# Side-chain edits in a nanobody designed against FMN reductase RutF

A surface made of short helices, strands and loops poses a mixed chemical problem: a binder must cover nonpolar patches while replacing the water around charges and exposed backbone. The site examined here, on the bacterial FMN reductase (NADH) RutF, was such a surface. Nothing was measured; all structures and outcomes were computed predictions.

Target sequence: MPVSADNFKKALQLWVSGVAIVTTQSEKHGVRGMTVTAFSSVSAQPPQILVCINQSADTGENIDVSGAFAVNVLNAGQQADSNNFSGGSSQEERFANTVWEIGKFGTPMLSDSIMSLECKVVEKVAAGTHWIIIGEVMEAISRTGEPLLYYRGAYRQLDADV

Starting nanobody: EVQLLESGGGEVQPGGSLRLSCAASGFTISKNQMSWYRQAPGKQREWVSTIMSFGMLLYAESVKGRFTISRDNAKNTLYLQMSSLRAEDTAVYYCAKRHSGPANNLDDRFSWGQGTLVTVKP

Residues were numbered sequentially along each chain, not by an antibody scheme. All edits were in the binder's three variable loops, CDR1 to CDR3.

## 1. Positions 54, 99 and 110

With Phe54 to Asn, His99 to Asn and Phe110 to Tyr, affinity was estimated to be far lower than that of the starting design. Phe54 in CDR2 had rested against target Trp100, Glu101 and Ile102, whereas the two CDR3 residues only grazed the target. The candidate could not be placed reliably, so lost aromatic packing was only a plausible cause.

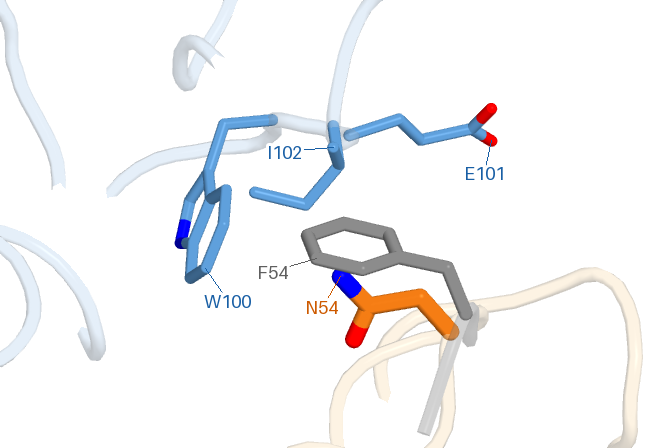
Phe54 to Asn beside target Trp100, Glu101 and Ile102, with the old side chain gray, the new one orange and target residues blue. The close-ups each come from a single predicted structure, whose polar contacts are dashed; some don't hold up in repeat predictions, and the text doesn't count them.

## 2. Positions 50, 59 and 109

For Thr50 to Ile, Tyr59 to Phe and Arg109 to Gly, predicted binding worsened greatly. Thr50 had packed against target Ala96, the Tyr59 backbone had hydrogen-bonded to target Glu92, and Arg109 in CDR3 had bonded to the backbone of target Asn97. No dependable complex emerged, but glycine has no side chain to replace arginine's donors.

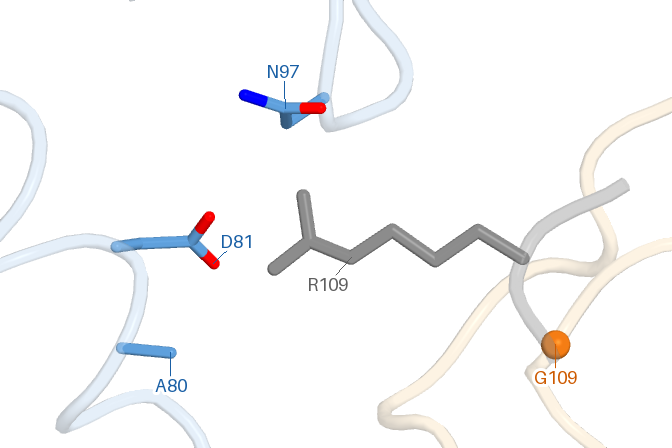
Arg109 to Gly near target Ala80, Asp81 and Asn97.

## 3. Positions 53, 59 and 109

Bearing Ser53 to Ile, Tyr59 to Ala and Arg109 to Ser, the binder was predicted to bind less strongly. Ala59 kept the backbone bond to target Glu92, and position 53 remained peripheral. The short Ser109 lost the bond to target Asn97, the likeliest cost.

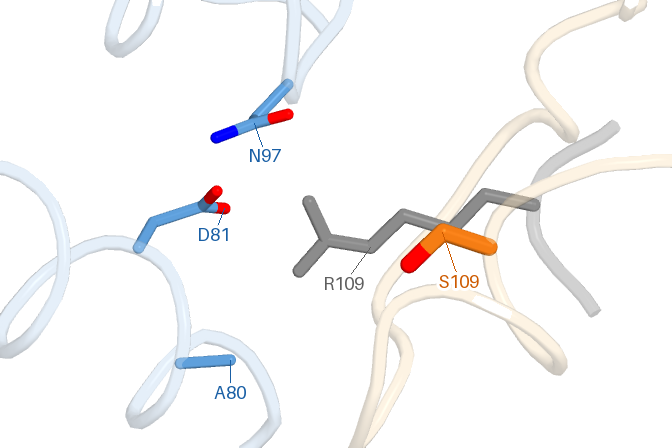
Arg109 to Ser near target Ala80, Asp81 and Asn97.

## 4. Positions 33, 99 and 108

The candidate with Gln33 to Arg, His99 to Gln and Asp108 to Glu had a much lower estimated affinity than the starting design. Gln33 in CDR1 had hydrogen-bonded to the backbone of target Ala96 and Thr98; the other two made little contact. A longer, charged arginine may have fitted poorly there, although the modelled arrangement was too uncertain to tell.

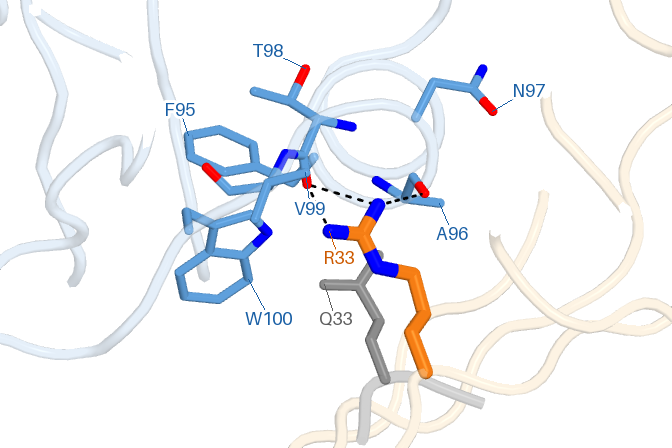
Gln33 to Arg beside target Phe95 through Trp100.

## 5. Positions 53, 59 and 109

When Ser53 to Leu, Tyr59 to Thr and Arg109 to Glu were combined, predicted binding fell sharply. No reliable placement was found. Glutamate cannot donate arginine's hydrogen bond to target Asn97, and nearby target Asp81 may have repelled it.

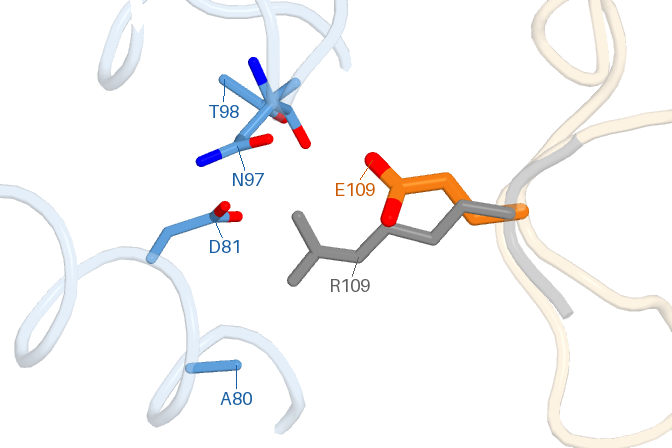
Arg109 to Glu, laid onto the earlier design's pose, near target Ala80, Asp81, Asn97 and Thr98.

## 6. Positions 31, 33 and 103

Carrying Lys31 to Ser, Gln33 to Thr and Ala103 to Asn, the binder was expected to bind more weakly. Position 31 stayed off the interface, and the shorter Thr33 lost glutamine's bonds to the target backbone. That loss apparently outweighed gains in CDR3, including a backbone bond between Asn103 and target Gly77.

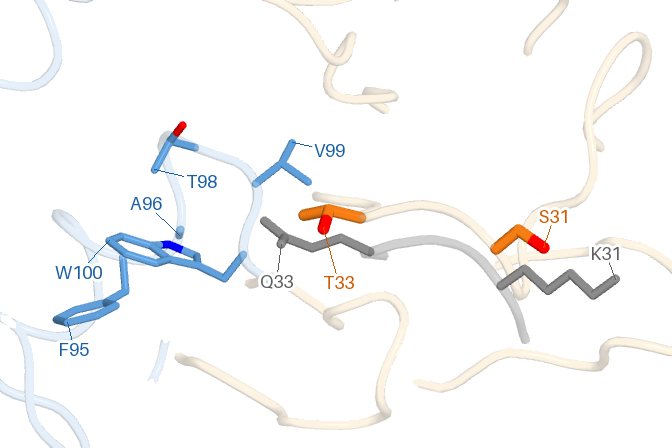
Gln33 to Thr and Lys31 to Ser, with target Ala96, Thr98 and Val99.

## 7. Positions 58, 109 and 110

With Leu58 to Phe, Arg109 to Ser and Phe110 to Val, estimated affinity was far below that of the starting design. Leu58 in CDR2 had fitted against target Glu92, Phe95 and Ala96. A rigid ring may have crowded that spot while serine gave up the bond to target Asn97, but no trustworthy structure confirmed this.

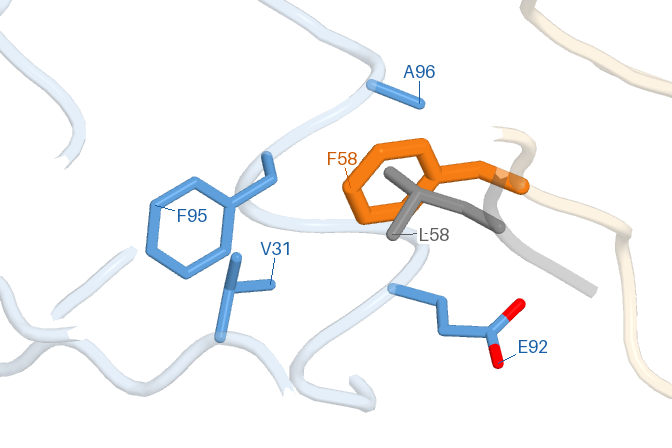
Leu58 to Phe among target Val31, Glu92, Phe95 and Ala96.

## 8. Positions 33, 58 and 109

For Gln33 to Ile, Leu58 to Phe and Arg109 to Phe, computed binding worsened greatly. The new contacts were unresolved, but hydrocarbon side chains at 33 and 109 could not supply the former hydrogen bonds to the backbone of target Ala96 through Thr98.

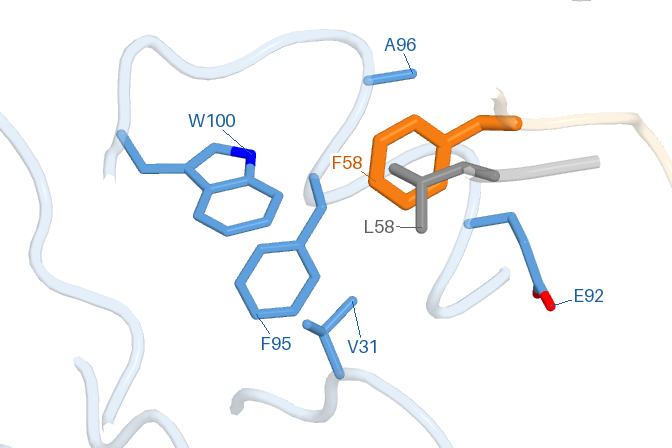
Leu58 to Phe among target Val31, Glu92, Phe95, Ala96 and Trp100.

## 9. Positions 29, 33 and 106

Bearing Ile29 to Val, Gln33 to Thr and Leu106 to Ile, the binder was predicted to bind less strongly. Position 29 made no lasting contact either way, and Ile106 gained packing against target Asn97. Thr33 again lacked glutamine's hydrogen bonds, the probable cause. The starting design remained the best design so far.

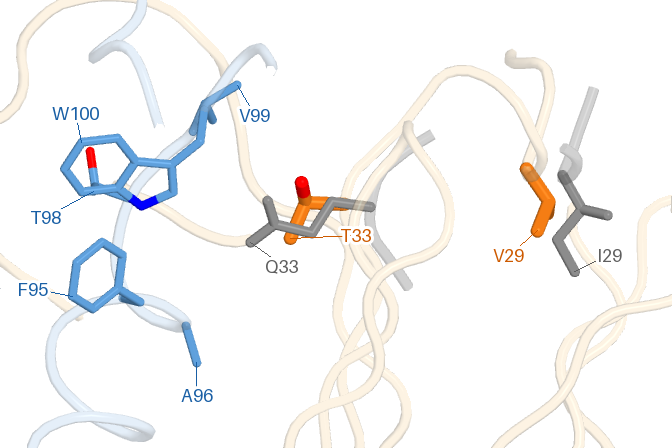
Gln33 to Thr and Ile29 to Val, with target Ala96, Thr98 and Val99.

## 10. Positions 52, 102 and 106

The candidate with Met52 to Leu, Pro102 to Val and Leu106 to Ile had a higher estimated affinity than the starting design. Where proline had only brushed target Gly77, Val102 packed against target Gly77, Gln78 and Asp112, and Ile106 met target Asn97. Leu52 loosened its contact with target Phe95 and Trp100, but binder Ser53 gained a bond to the latter's backbone. Broader CDR3 packing by branched side chains plausibly helped. All three edits were carried forward.

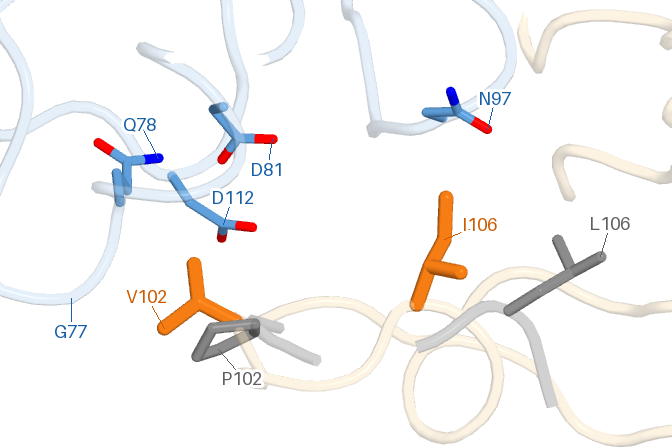
Pro102 to Val and Leu106 to Ile, with target Gly77, Gln78, Asn97 and Asp112.

## 11. Positions 53, 98 and 100

When Ser53 to Asn, Arg98 to Thr and Ser100 to Thr were added, predicted binding improved. Asn53 kept the bond to the target Trp100 backbone and added one to target Glu101, consistent with its longer amide side chain. Binder Thr98 gave up arginine's hydrogen bonds but still packed against target Thr98 and Val99. Binder Thr100, a methyl group larger than serine, also met that valine. Although binder Leu58 and Val102 lost some packing, all three edits were kept.

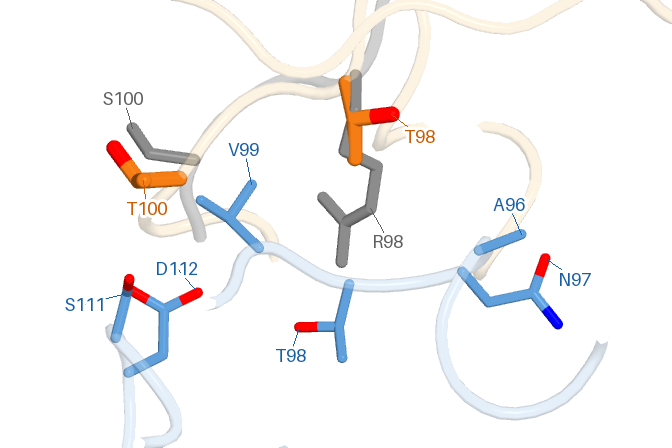
Arg98 to Thr and Ser100 to Thr, with target Asn97, Thr98, Val99 and Asp112.

## 12. Positions 58, 109 and 110

Carrying Leu58 to Gly, Arg109 to Lys and Phe110 to Met, the binder was expected to bind far less strongly than the best design so far. Arg109 had by then both a salt bridge to target Asp81 and its bond to target Asn97. Lysine kept the charge but perhaps could not serve both partners, and Gly58 had no side chain to lay against target Glu92. The complex was too uncertain to separate these explanations.

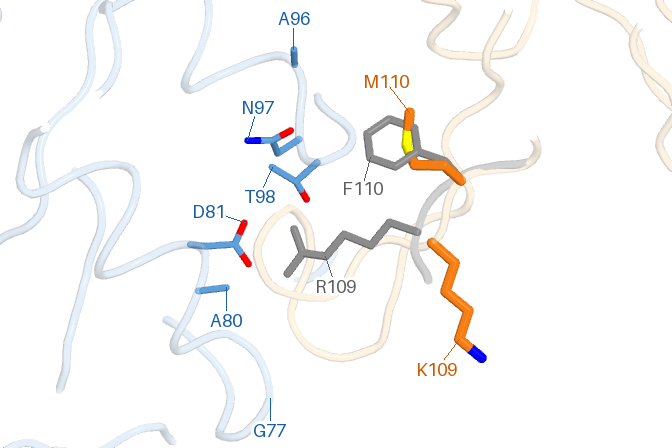
Arg109 to Lys and Phe110 to Met, laid onto the earlier design's pose, near target Asp81, Ala96 and Asn97.

## 13. Positions 52, 98 and 102

With Leu52 to Val, Thr98 to Gln and Val102 to His, estimated affinity was much lower than that of the best design so far. Val52 fell out of contact, binder Met56 left target Gln25, and binder Asn104 lost its bond to target Ala80. Yet Gln98 bonded to the target Asn97 backbone, and His102 bonded to target Asn75 and packed more widely. The contacts did not readily explain so large a drop.

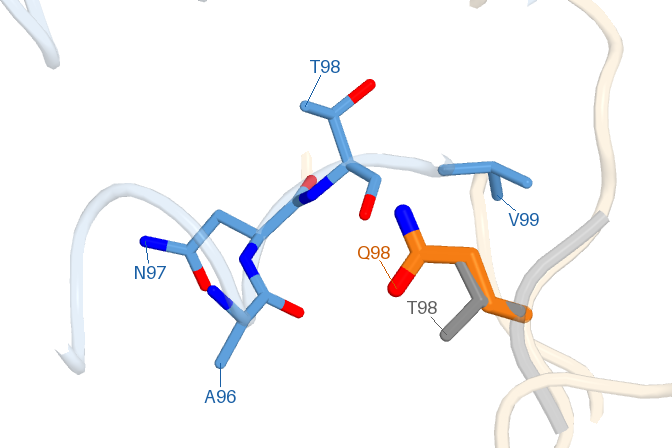
Thr98 to Gln beside target Ala96 through Val99.

## 14. Positions 50, 54 and 110

For Thr50 to Arg, Phe54 to Asn and Phe110 to Tyr, predicted binding deteriorated sharply. As in the first candidate, the ring covering target Trp100 through Ile102 was removed and no credible complex resulted. A bulky Arg50 near target Ala96 may have added strain.

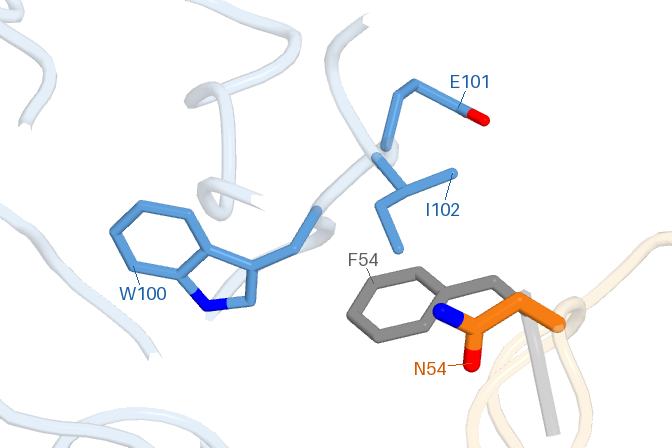
Phe54 to Asn, laid onto the earlier design's pose, beside target Trp100, Glu101 and Ile102.

## 15. Positions 103, 107 and 108

Bearing Ala103 to Asn, Asp107 to Glu and Asp108 to Ala, the binder was predicted to bind more strongly. Position 103 still only skimmed target Gly77, and the other two made no lasting contact, so direct contacts explained little. Binder Val102 regained packing against target Gly77, perhaps through a shift in CDR3. All three edits were retained.

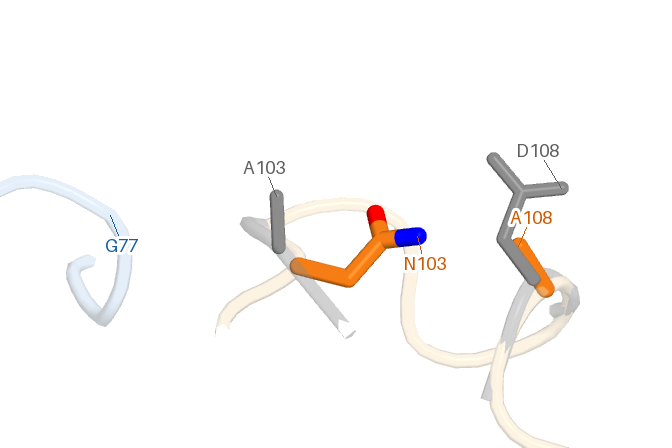
Ala103 to Asn and Asp108 to Ala, with target Gly77.

## 16. Positions 53, 98 and 106

The candidate with Asn53 to Ser, Thr98 to Arg and Ile106 to Leu had a lower estimated affinity than the best design so far. Restoring these starting residues removed the bond from 53 to target Glu101, the packing of 98 against target Thr98, and that of 106 against target Ala80 and Asn97. Renewed packing by binder Thr50 and Leu58 apparently did not compensate.

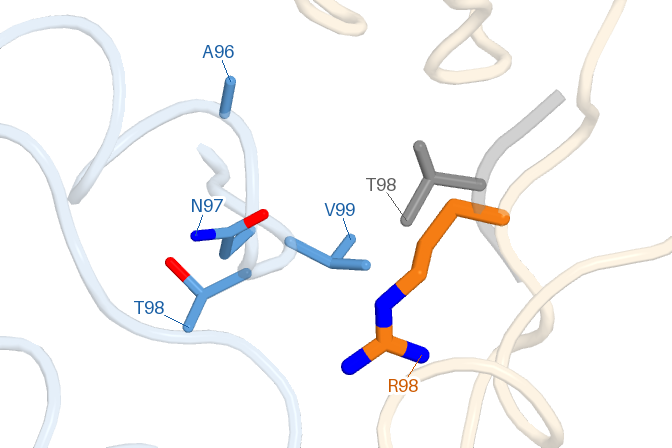
Thr98 to Arg beside target Ala96 through Val99.

## What the predictions favored

Candidate 15, combining its own edits with those of candidates 10 and 11, was the best overall. Its interface was modelled confidently, and its predicted binding far exceeded that of the starting design.

Final sequence: EVQLLESGGGEVQPGGSLRLSCAASGFTISKNQMSWYRQAPGKQREWVSTILNFGMLLYAESVKGRFTISRDNAKNTLYLQMSSLRAEDTAVYYCAKTHTGVNNNIEARFSWGQGTLVTVKP

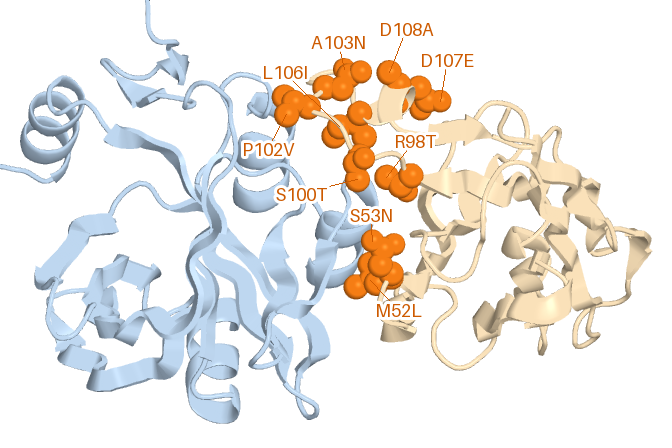
The final complex, with the target pale blue, the binder pale orange and side chains that differ from the start as orange spheres.

The predictions favored hydrogen-bonding side chains along the exposed backbone of target Ala96 through Trp100: binder Gln33, Asn53, which also reached target Glu101, and Arg109, which also paired with target Asp81. They favored an aromatic ring at binder position 54, leucine at 58, and compact, branched CDR3 residues, namely Thr98, Thr100, Val102 and Ile106. Among unedited binder residues, Trp47 and Met56 supplied packing, Lys64 paired with target Glu92, and Asn104 bonded to the target backbone around Gln79.

Candidates that replaced Gln33 or Arg109, put asparagine at 54, or put phenylalanine or glycine at 58 were all predicted to bind more weakly, even where new contacts formed elsewhere. Because edits always came in groups, these preferences remained inferences rather than isolated effects.